# Reshaping a nanobody against an SprT-like protein

The target was an SprT-like domain-containing protein from Oceanospirillales, possibly a single domain of it.

Target sequence: MEQDINRRIHQLIRKASHYYDIPFPPPVILMDLLGSDAGQALPGKNRLRFNPALYRQNPTHFVHHIVAHEVAHLIAAKVYGHRIKPHGKEWQAVMALFQVPPERCHSYDIRHAGRHHFIYGCDCPEREIPLTAIRHNRIQHGVKYHCRHCGSVLTFRFDARNPR

Starting nanobody: QVQLVESGGGLVQPGRSLRLSCAASGYTVRLYVQAWYRQAPGKQRELVASIFPLGKTKYADSVKGRFTISRDNGKNTVYLQMNSLKPEDTAVYYCNVLDLNYWGQGTQVTVSS

A model of the two together, with the target as the first chain:
């Protein structure tokens, strides 16, 4: 387990406990996440999962931003309940307490982080959408996927294992 | 865009009461620490009262027992009830949202015979 991640989590939990005047139990921390996501919060199980490949690309940014992002999900769910929007105003308020901008996306290189190496695009500027071989094959057989932000059909750009 | 608009100030006699309001827009009052500060002529701005997201309140010693901070989440508004006013309470009163560091323009309170 990465010591800087664990230290950051405990610092943020102590800050939240003082701010909300309620205890927050230390979460179970797993470094087992693969694919395109940098982290995952499981509030019902008080658990955090992190992507070690993405952590190693930029440990300082990961510890400051990604860890805070996931801890904020645990805090917001415990304070405001599990029916809140994940990145809604409650989560954003916890991120403000942590003095971390509430960013949903990261700029890590995910082309070789597991199974998501078929790079797709949409009409959004500079957006790269990595898909699995399963989804890539479905598209090659006529399935259309749409970008959740702009609504355009996803189009193949390149295979990250063979850049160009 | 965050905006904070104070109202309810005025001239009152010692021992009387005033209720200040801070109408907030651009954020949800319930989710952040709200505070009242005051600044008398020639003095530094001082914290008067604060209210936390879960309802805990804190007060400066000089106003404990006389002032009450509250909020109406439905109106997105913060209040300061000021009872038993004294001449030393004379100041411009400002509302503030601590974690976002936004301030209102202030409302004058004058306590004089």
């Amino acid at each position: 387990m990465e010591q800087d991640i664990n230290r950051r989590i405990h610092q943020l939990i102590r800050k939240a406990s003082h701010y909300y005047d309620i205890p927050f139990p230390p979460p179970v921390i797993l470094m087992d996440l693969l694919g395109s996501d940098a982290g995952q919060a499981l509030p019902g199980k008080n658990r955090l999962r992190f992507n070690p490949a993405l952590y190693r690309q930029n440990p300082t940014h990961f510890v400051h931003h990604i860890v805070a992002h996931e801890v904020a999900h645990l805090i917001a769910a415990k304070v405001y309940g599990h029916r809140i929007k994940p990145h809604g105003k409650e989560w954003q308020a916890v991120m403000a307490l942590f003095q971390v901008p509430p960013e949903r996306c990261h700029s890590y290189d995910i082309r070789h982080a597991g199974r998501h190496h078929f790079i797709y695009g949409c009409d959004c500027p500079e957006r790269e959408i990595p898909l699995t071989a399963i989804r890539h094959n479905r598209i090659q057989h006529g399935v259309k996927y749409h970008c959740r932000h702009c609504g355009s059909v996803l189009t193949f750009r390149f295979d990250a294992r063979n850049p160009r | 865009q965050v905006q904070l608009v104070e109202s309810g100030g005025g001239l009152v006699q010692p021992g009387r009461s005033l209720r200040l309001s801070c109408a907030a827009s651009g954020y949800t009052v319930r989710l952040y620490v709200q505070a009242w500060y005051r600044q008398a002529p020639g003095k530094q701005r001082e914290l008067v009262a604060s209210i936390f997201p879960l309802g805990k309140t804190k007060y400066a010693d000089s106003v404990k027992g006389r002032f009450t901070i509250s909020r109406d989440n439905g109106k997105n508004t913060v209040y300061l009830q000021m009872n038993s006013l004294k001449p030393e309470d004379t100041a411009v009163y400002y509302c503030n949202v601590l974690d976002l560091n936004y301030w209102g323009q202030g409302t004058q309170v004058t306590v004089s015979s």

The site was mostly helical. It combined the target's H18, Y19 and Y20, the adjoining loop residues D21 and I22, and helical surface from V79, Y80, K89, E90, A93, A96 and L97. Numbering runs sequentially along each chain and follows no antibody scheme.

Every structure and outcome here was computed rather than measured. Each design made replacements in the best nanobody so far, called the baseline.

## Y32R + K56N

In the binder, Y32 of CDR1 rested on target A93, while K56 of CDR2 grazed target D21. The predicted effect of replacing both was much weaker binding. The variant could not be placed reliably, so there were no new contacts to read. A charged arginine may be a poor partner for alanine, but either replacement could have been responsible.

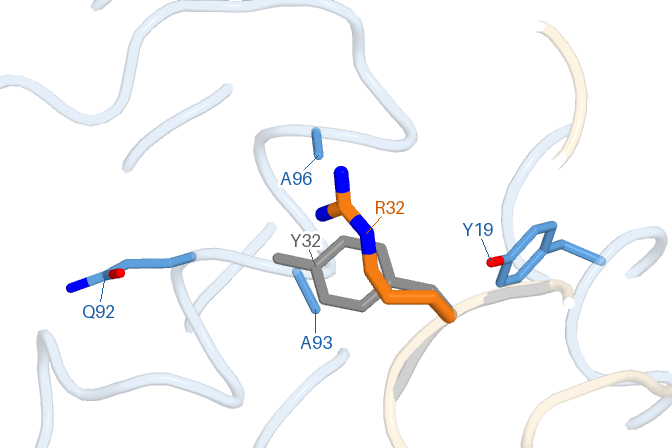
Y32R laid onto the earlier pose near target Y19, A93 and A96, with the old side chain gray, the new one orange and target residues blue. Here and below, any dashes link polar atoms that lie close in one sampled model; the description keeps to bonds found in a majority of the models.

## L31S

Binder L31, in CDR1, lay against target Y80, K89 and E90. Its replacement was flagged for a large predicted loss of affinity. No convincing binding mode emerged. Serine is short and polar, and probably could not cover the tyrosine ring and the hydrocarbon stems of the charged residues as leucine had.

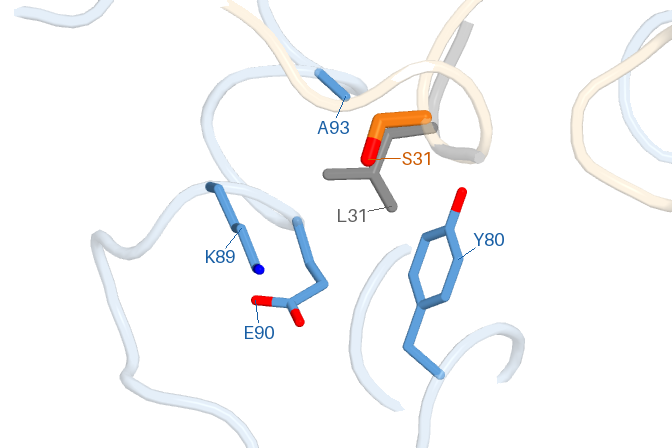
L31S laid onto the earlier pose, among target Y80, K89, E90 and A93.

## Y32W + L54I + L100M

Binder Y32 touched target A93, L54 in CDR2 sat against target Y20 and V79, and L100 in CDR3 just reached target A96. Predicted affinity for this variant fell sharply. Its placement was uncertain, leaving the cause unresolved, but keeping these positions aromatic or hydrophobic was evidently not enough.

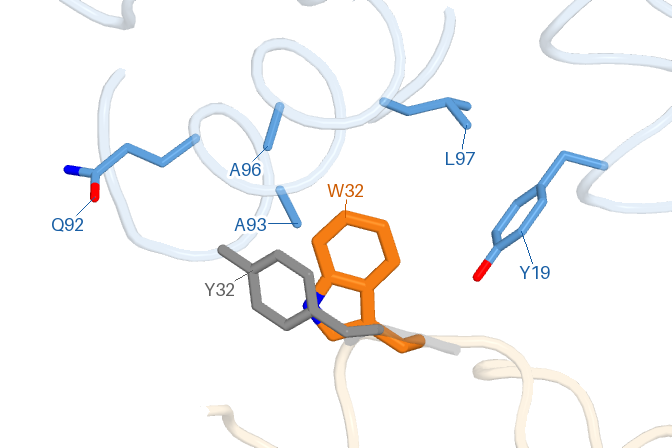
Y32W with target Y19, Q92, A93, A96 and L97.

## T28V + L31F

In CDR1, T28 made glancing contact with target K89, and L31 occupied the target patch of Y80, K89 and E90. The expected result was that binding became much weaker. There was no dependable pose to inspect. Phenylalanine may be too bulky or rigid for the leucine's place, although the valine could also have contributed.

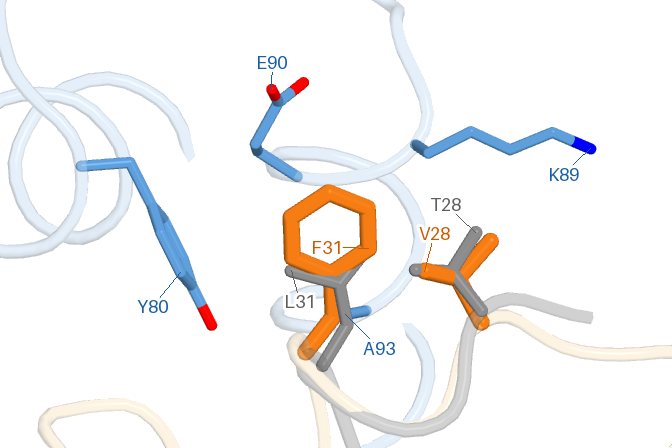
T28V + L31F beside target Y80, K89, E90 and A93.

## L54T

Binder L54 leaned on target Y20 and V79. This replacement registered as a predicted affinity gain and became the baseline.

Threonine only brushed target I22 and V79, but contacts shifted elsewhere. The binder's L31 backbone gained a hydrogen bond to target Y80, and binder F52 settled against target Y20 and D21. Target Y19 lost its packing with binder P53 and its hydrogen bond with binder D99. The smaller side chain may have let the neighboring loops seat more favorably.

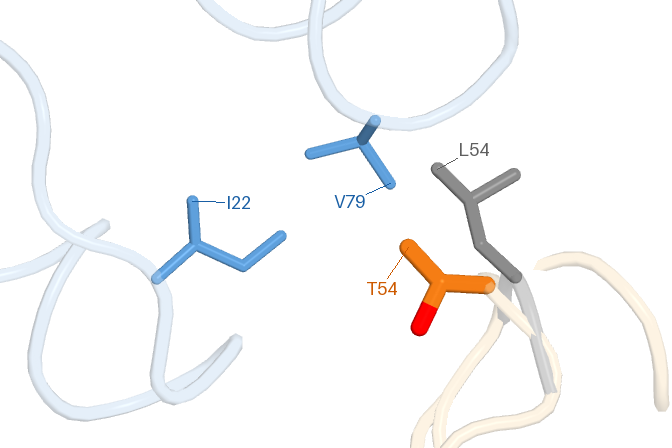
L54T near target I22 and V79, with the old binder laid onto the new pose.

## R30K + F52Y

Binder R30 formed a salt bridge with target E90 while lying near the like charge of target K89. Binder F52 covered target Y20 and D21. Predicted affinity stayed about the same, and the pair was not kept. Lysine gave up both charge interactions and merely skimmed target Y80, while tyrosine preserved the ring's packing. Losing an attraction and a repulsion together may have evened out.

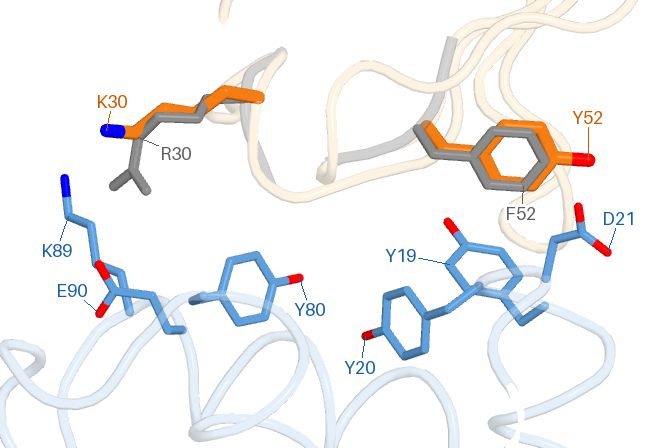
R30K + F52Y with target Y20, D21, Y80, K89 and E90.

## T28E + L98Q

Binder T28 now had no persistent target contact, and L98 in CDR3 packed against target Y19. The predicted effect was stronger binding, and both replacements entered the baseline. E28 lay along target K89 and formed a salt bridge with it, whereas Q98 scarcely touched target Y19. The new charge pair is a plausible explanation, but neither replacement was tested alone.

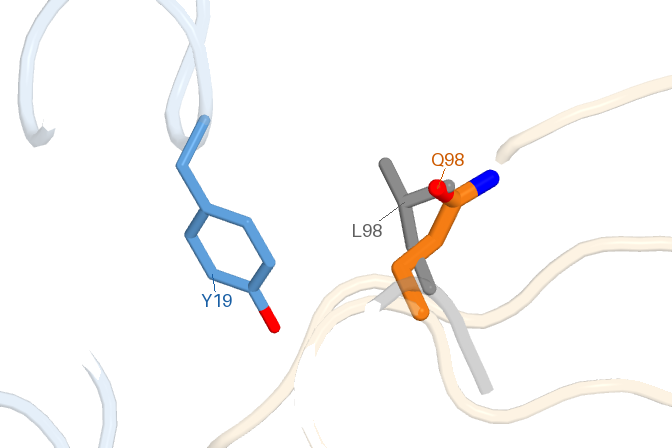
L98Q next to target Y19.

## P53L

Binder P53, in CDR2, nestled among target Y20, V79 and Y80. The prediction flagged a large affinity loss. The leucine variant had no reliable pose. Its longer side chain may not have fitted among these residues, even though it was suitably hydrophobic.

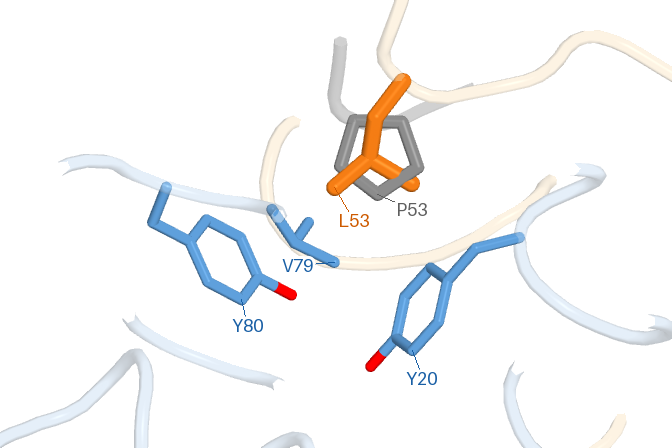
P53L among target Y20, V79 and Y80.

## L31F + Y32F

Binder L31 packed against target Y80, K89 and E90, with its backbone hydrogen-bonded to that Y80. Binder Y32 rested on target A93. Predicted affinity went down steeply.

F31 kept the leucine's contacts and also reached target A93, while F32 left that alanine and only grazed target Y19. Binder F52 gained packing with target Y19, and binder P53 lost target V79. A ring at position 31 may have displaced its neighbor. Both designs carrying L31F fared badly, though neither isolated it.

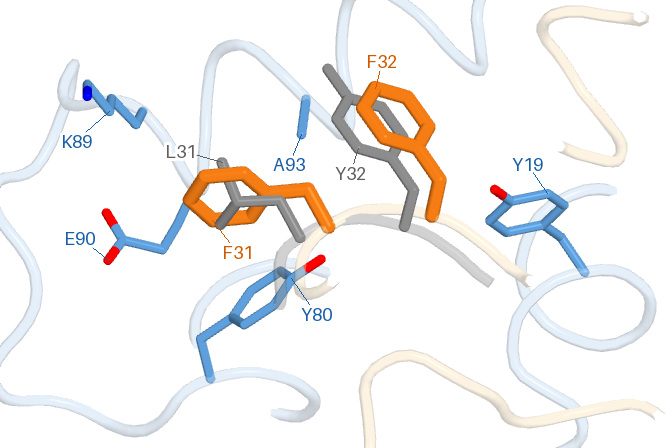
L31F + Y32F with target Y19, Y80, K89, E90 and A93.

## F52Y + D99A

Binder F52 lay over target Y20 and D21, and D99 in CDR3 touched target Y19 and L97. Binding was expected to become stronger, so this design became the baseline.

Both new side chains kept the same partners, so the contacts alone do not explain the gain. Alanine may have avoided the cost of holding a carboxylate against a largely nonpolar surface. F52Y had earlier been neutral alongside R30K, which fits that reading without proving it.

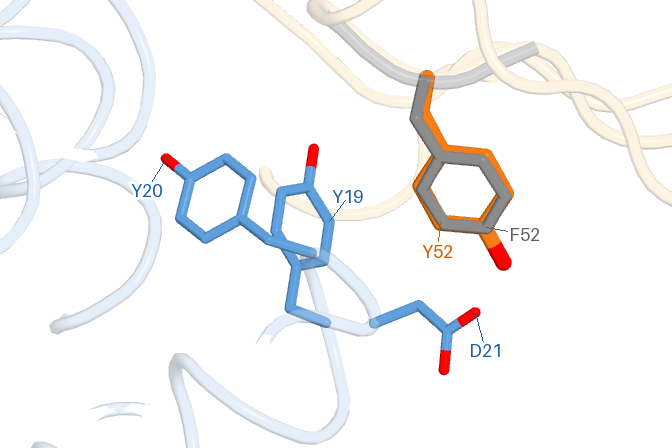
F52Y beside target Y19, Y20 and D21.

## V33N

Binder V33, in CDR1, packed against target Y19 and hydrogen-bonded to it through its own backbone. The replacement came out as a probable draw for predicted affinity and was not retained. Asparagine preserved those contacts and added a hydrogen bond to the backbone of target Y19. That bond may only have repaid the cost of stripping water from the amide.

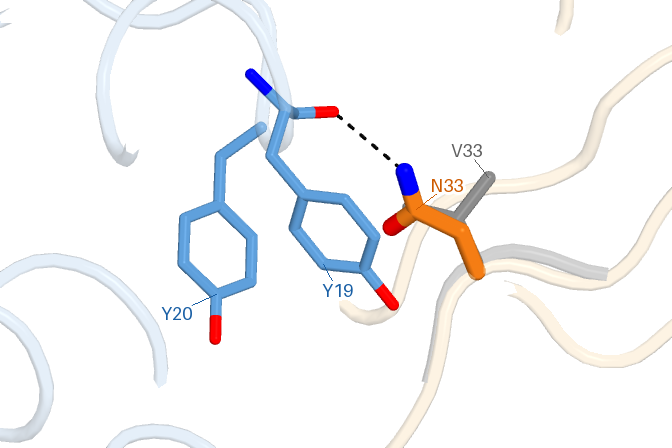
V33N near target Y19 and Y20.

## Y32Q + K58R + L100V

Binder Y32 sat on target A93, K58 both packed against and salt-bridged target D21, and L100 lightly touched target A96. Predicted affinity went down.

Q32 exchanged its packing for a hydrogen bond to target Y19, R58 kept only the salt bridge, and V100 made no lasting contact. Binder K56 gained a hydrogen bond to the target's D21 backbone, while binder A99 lost target L97. The new polar contacts apparently did not make up for the lost packing, though no single replacement can be blamed.

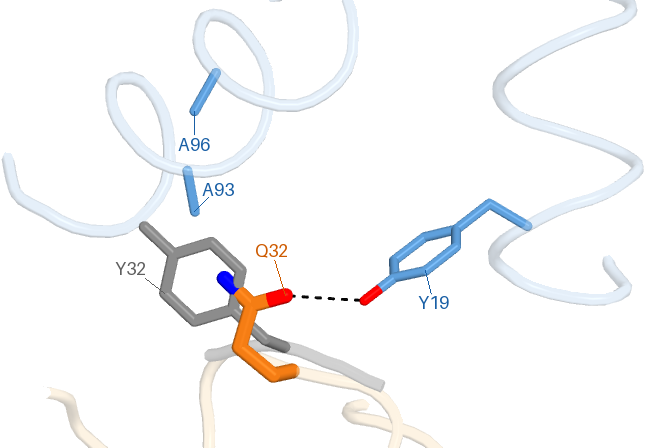
Y32Q with target Y19, A93 and A96.

## P53V

In this baseline, binder P53 touched target Y20 and Y80. Binding was predicted to be neither stronger nor weaker, and proline stayed. Valine held both contacts and also reached target V79. Set beside the leucine result, this suggested room for a compact side chain, with no strict need for the proline ring.

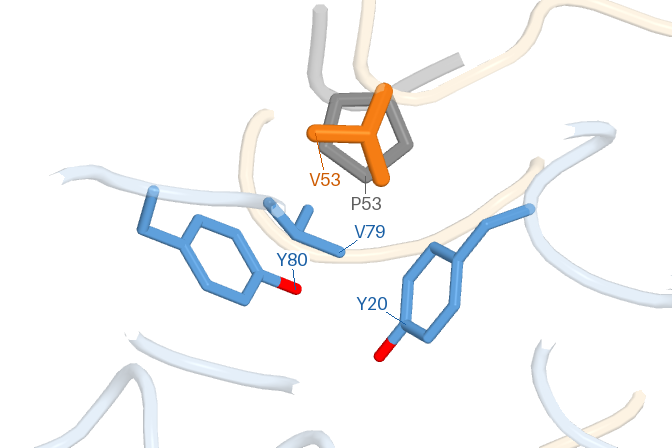
P53V among target Y20, V79 and Y80.

## L31I + Y52H

Binder L31 lay against target Y80, K89 and E90, and Y52 covered target Y20 and D21. The prediction signaled little change in affinity, and the baseline stood.

Isoleucine retained the backbone hydrogen bond to target Y80 and the packing, except with target E90. Histidine traded its packing for a hydrogen bond to the target's Y19 backbone, and binder K56 came against target D21. These exchanges may have balanced, with isoleucine serving as a reasonable aliphatic substitute.

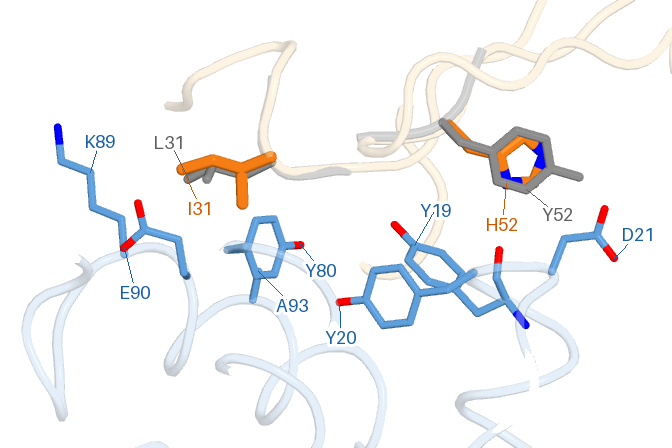
L31I + Y52H with target Y19, Y20, D21, Y80, K89 and E90.

## V33D + A99F

Binder V33 and A99 both contacted target Y19, and A99 also touched target L97. Predicted affinity dropped greatly.

D33 added a hydrogen bond to target Y19, F99 additionally reached target A96, and binder P53 gained packing with target Y19. However, binder Y52 lost target Y20, and the salt bridge from binder K58 to target D21 disappeared. A partly buried charge, a bulky ring or both may have pushed CDR2 out of position.

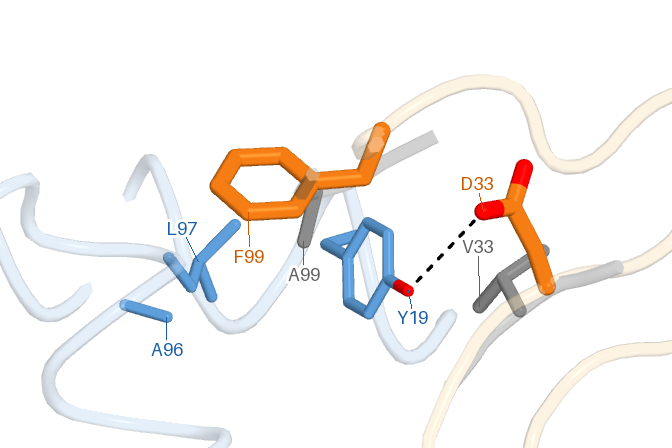
V33D + A99F beside target Y19, A96 and L97.

## Y32F + Q34H + P53V

Binder Y32 rested on target A93, Q34 had no stable target contact, and P53 touched target Y20 and Y80. The predicted effect was stronger binding, and all three replacements were kept.

F32 stayed on target A93, H34 still lacked a regular partner, and V53 added target V79. Binder Y52 gained packing with target Y19, as did binder K56 with target D21. Since P53V alone had been neutral, the gain presumably needed at least one CDR1 replacement, perhaps through a subtle adjustment of the loops.

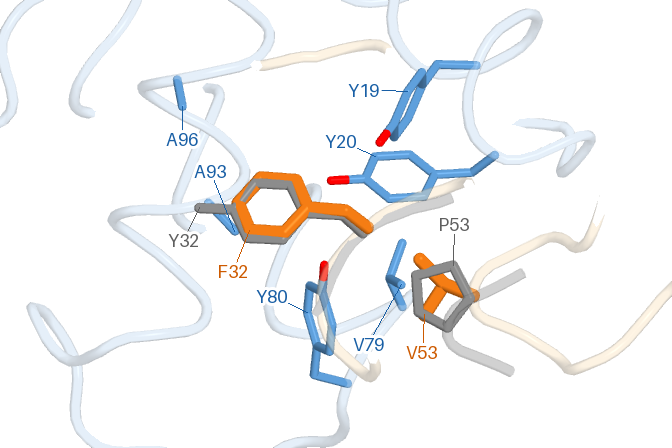
Y32F + P53V with target Y19, Y20, V79, Y80 and A93.

## The resulting nanobody

That last design was the best overall, with a confidently modelled interface and predicted binding far better than at the start. It carried T28E + Y32F + Q34H + F52Y + P53V + L54T + L98Q + D99A.

Final sequence: QVQLVESGGGLVQPGRSLRLSCAASGYEVRLFVHAWYRQAPGKQRELVASIYVTGKTKYADSVKGRFTISRDNGKNTVYLQMNSLKPEDTAVYYCNVQALNYWGQGTQVTVSS

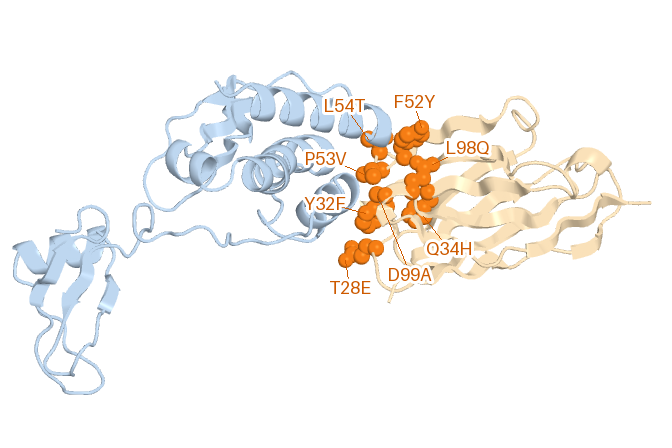
The whole final complex, with the target pale blue, the binder pale orange and side chains that differ from the start as orange spheres.

## What this target wants from a binder

The predictions favored close-fitting nonpolar contacts flanked by complementary charges. In CDR1, that meant leucine or perhaps isoleucine at 31 against target Y80 and K89, and phenylalanine or tyrosine at 32 on target A93. Valine or asparagine suited 33, and the binder's backbone at 31 and 33 hydrogen-bonded to target Y80 and Y19, respectively.

In CDR2, they favored a ring at 52 near target Y19, Y20 and D21, compact proline or valine at 53, and threonine over leucine at 54, the only gain traced to a single replacement. In CDR3, the best designs placed a small alanine at 99 against target Y19 and L97. Around this core, binder E28 paired with target K89, R30 with target E90, and K56 and K58 with target D21.

The clearest things to avoid were serine at binder position 31 and leucine at 53. Combined replacements also cast doubt on phenylalanine at 31 or 99, aspartate at 33, and arginine, glutamine or tryptophan at 32. Extra bulk or an added hydrogen bond was no assurance of better predicted binding, especially when existing packing was lost.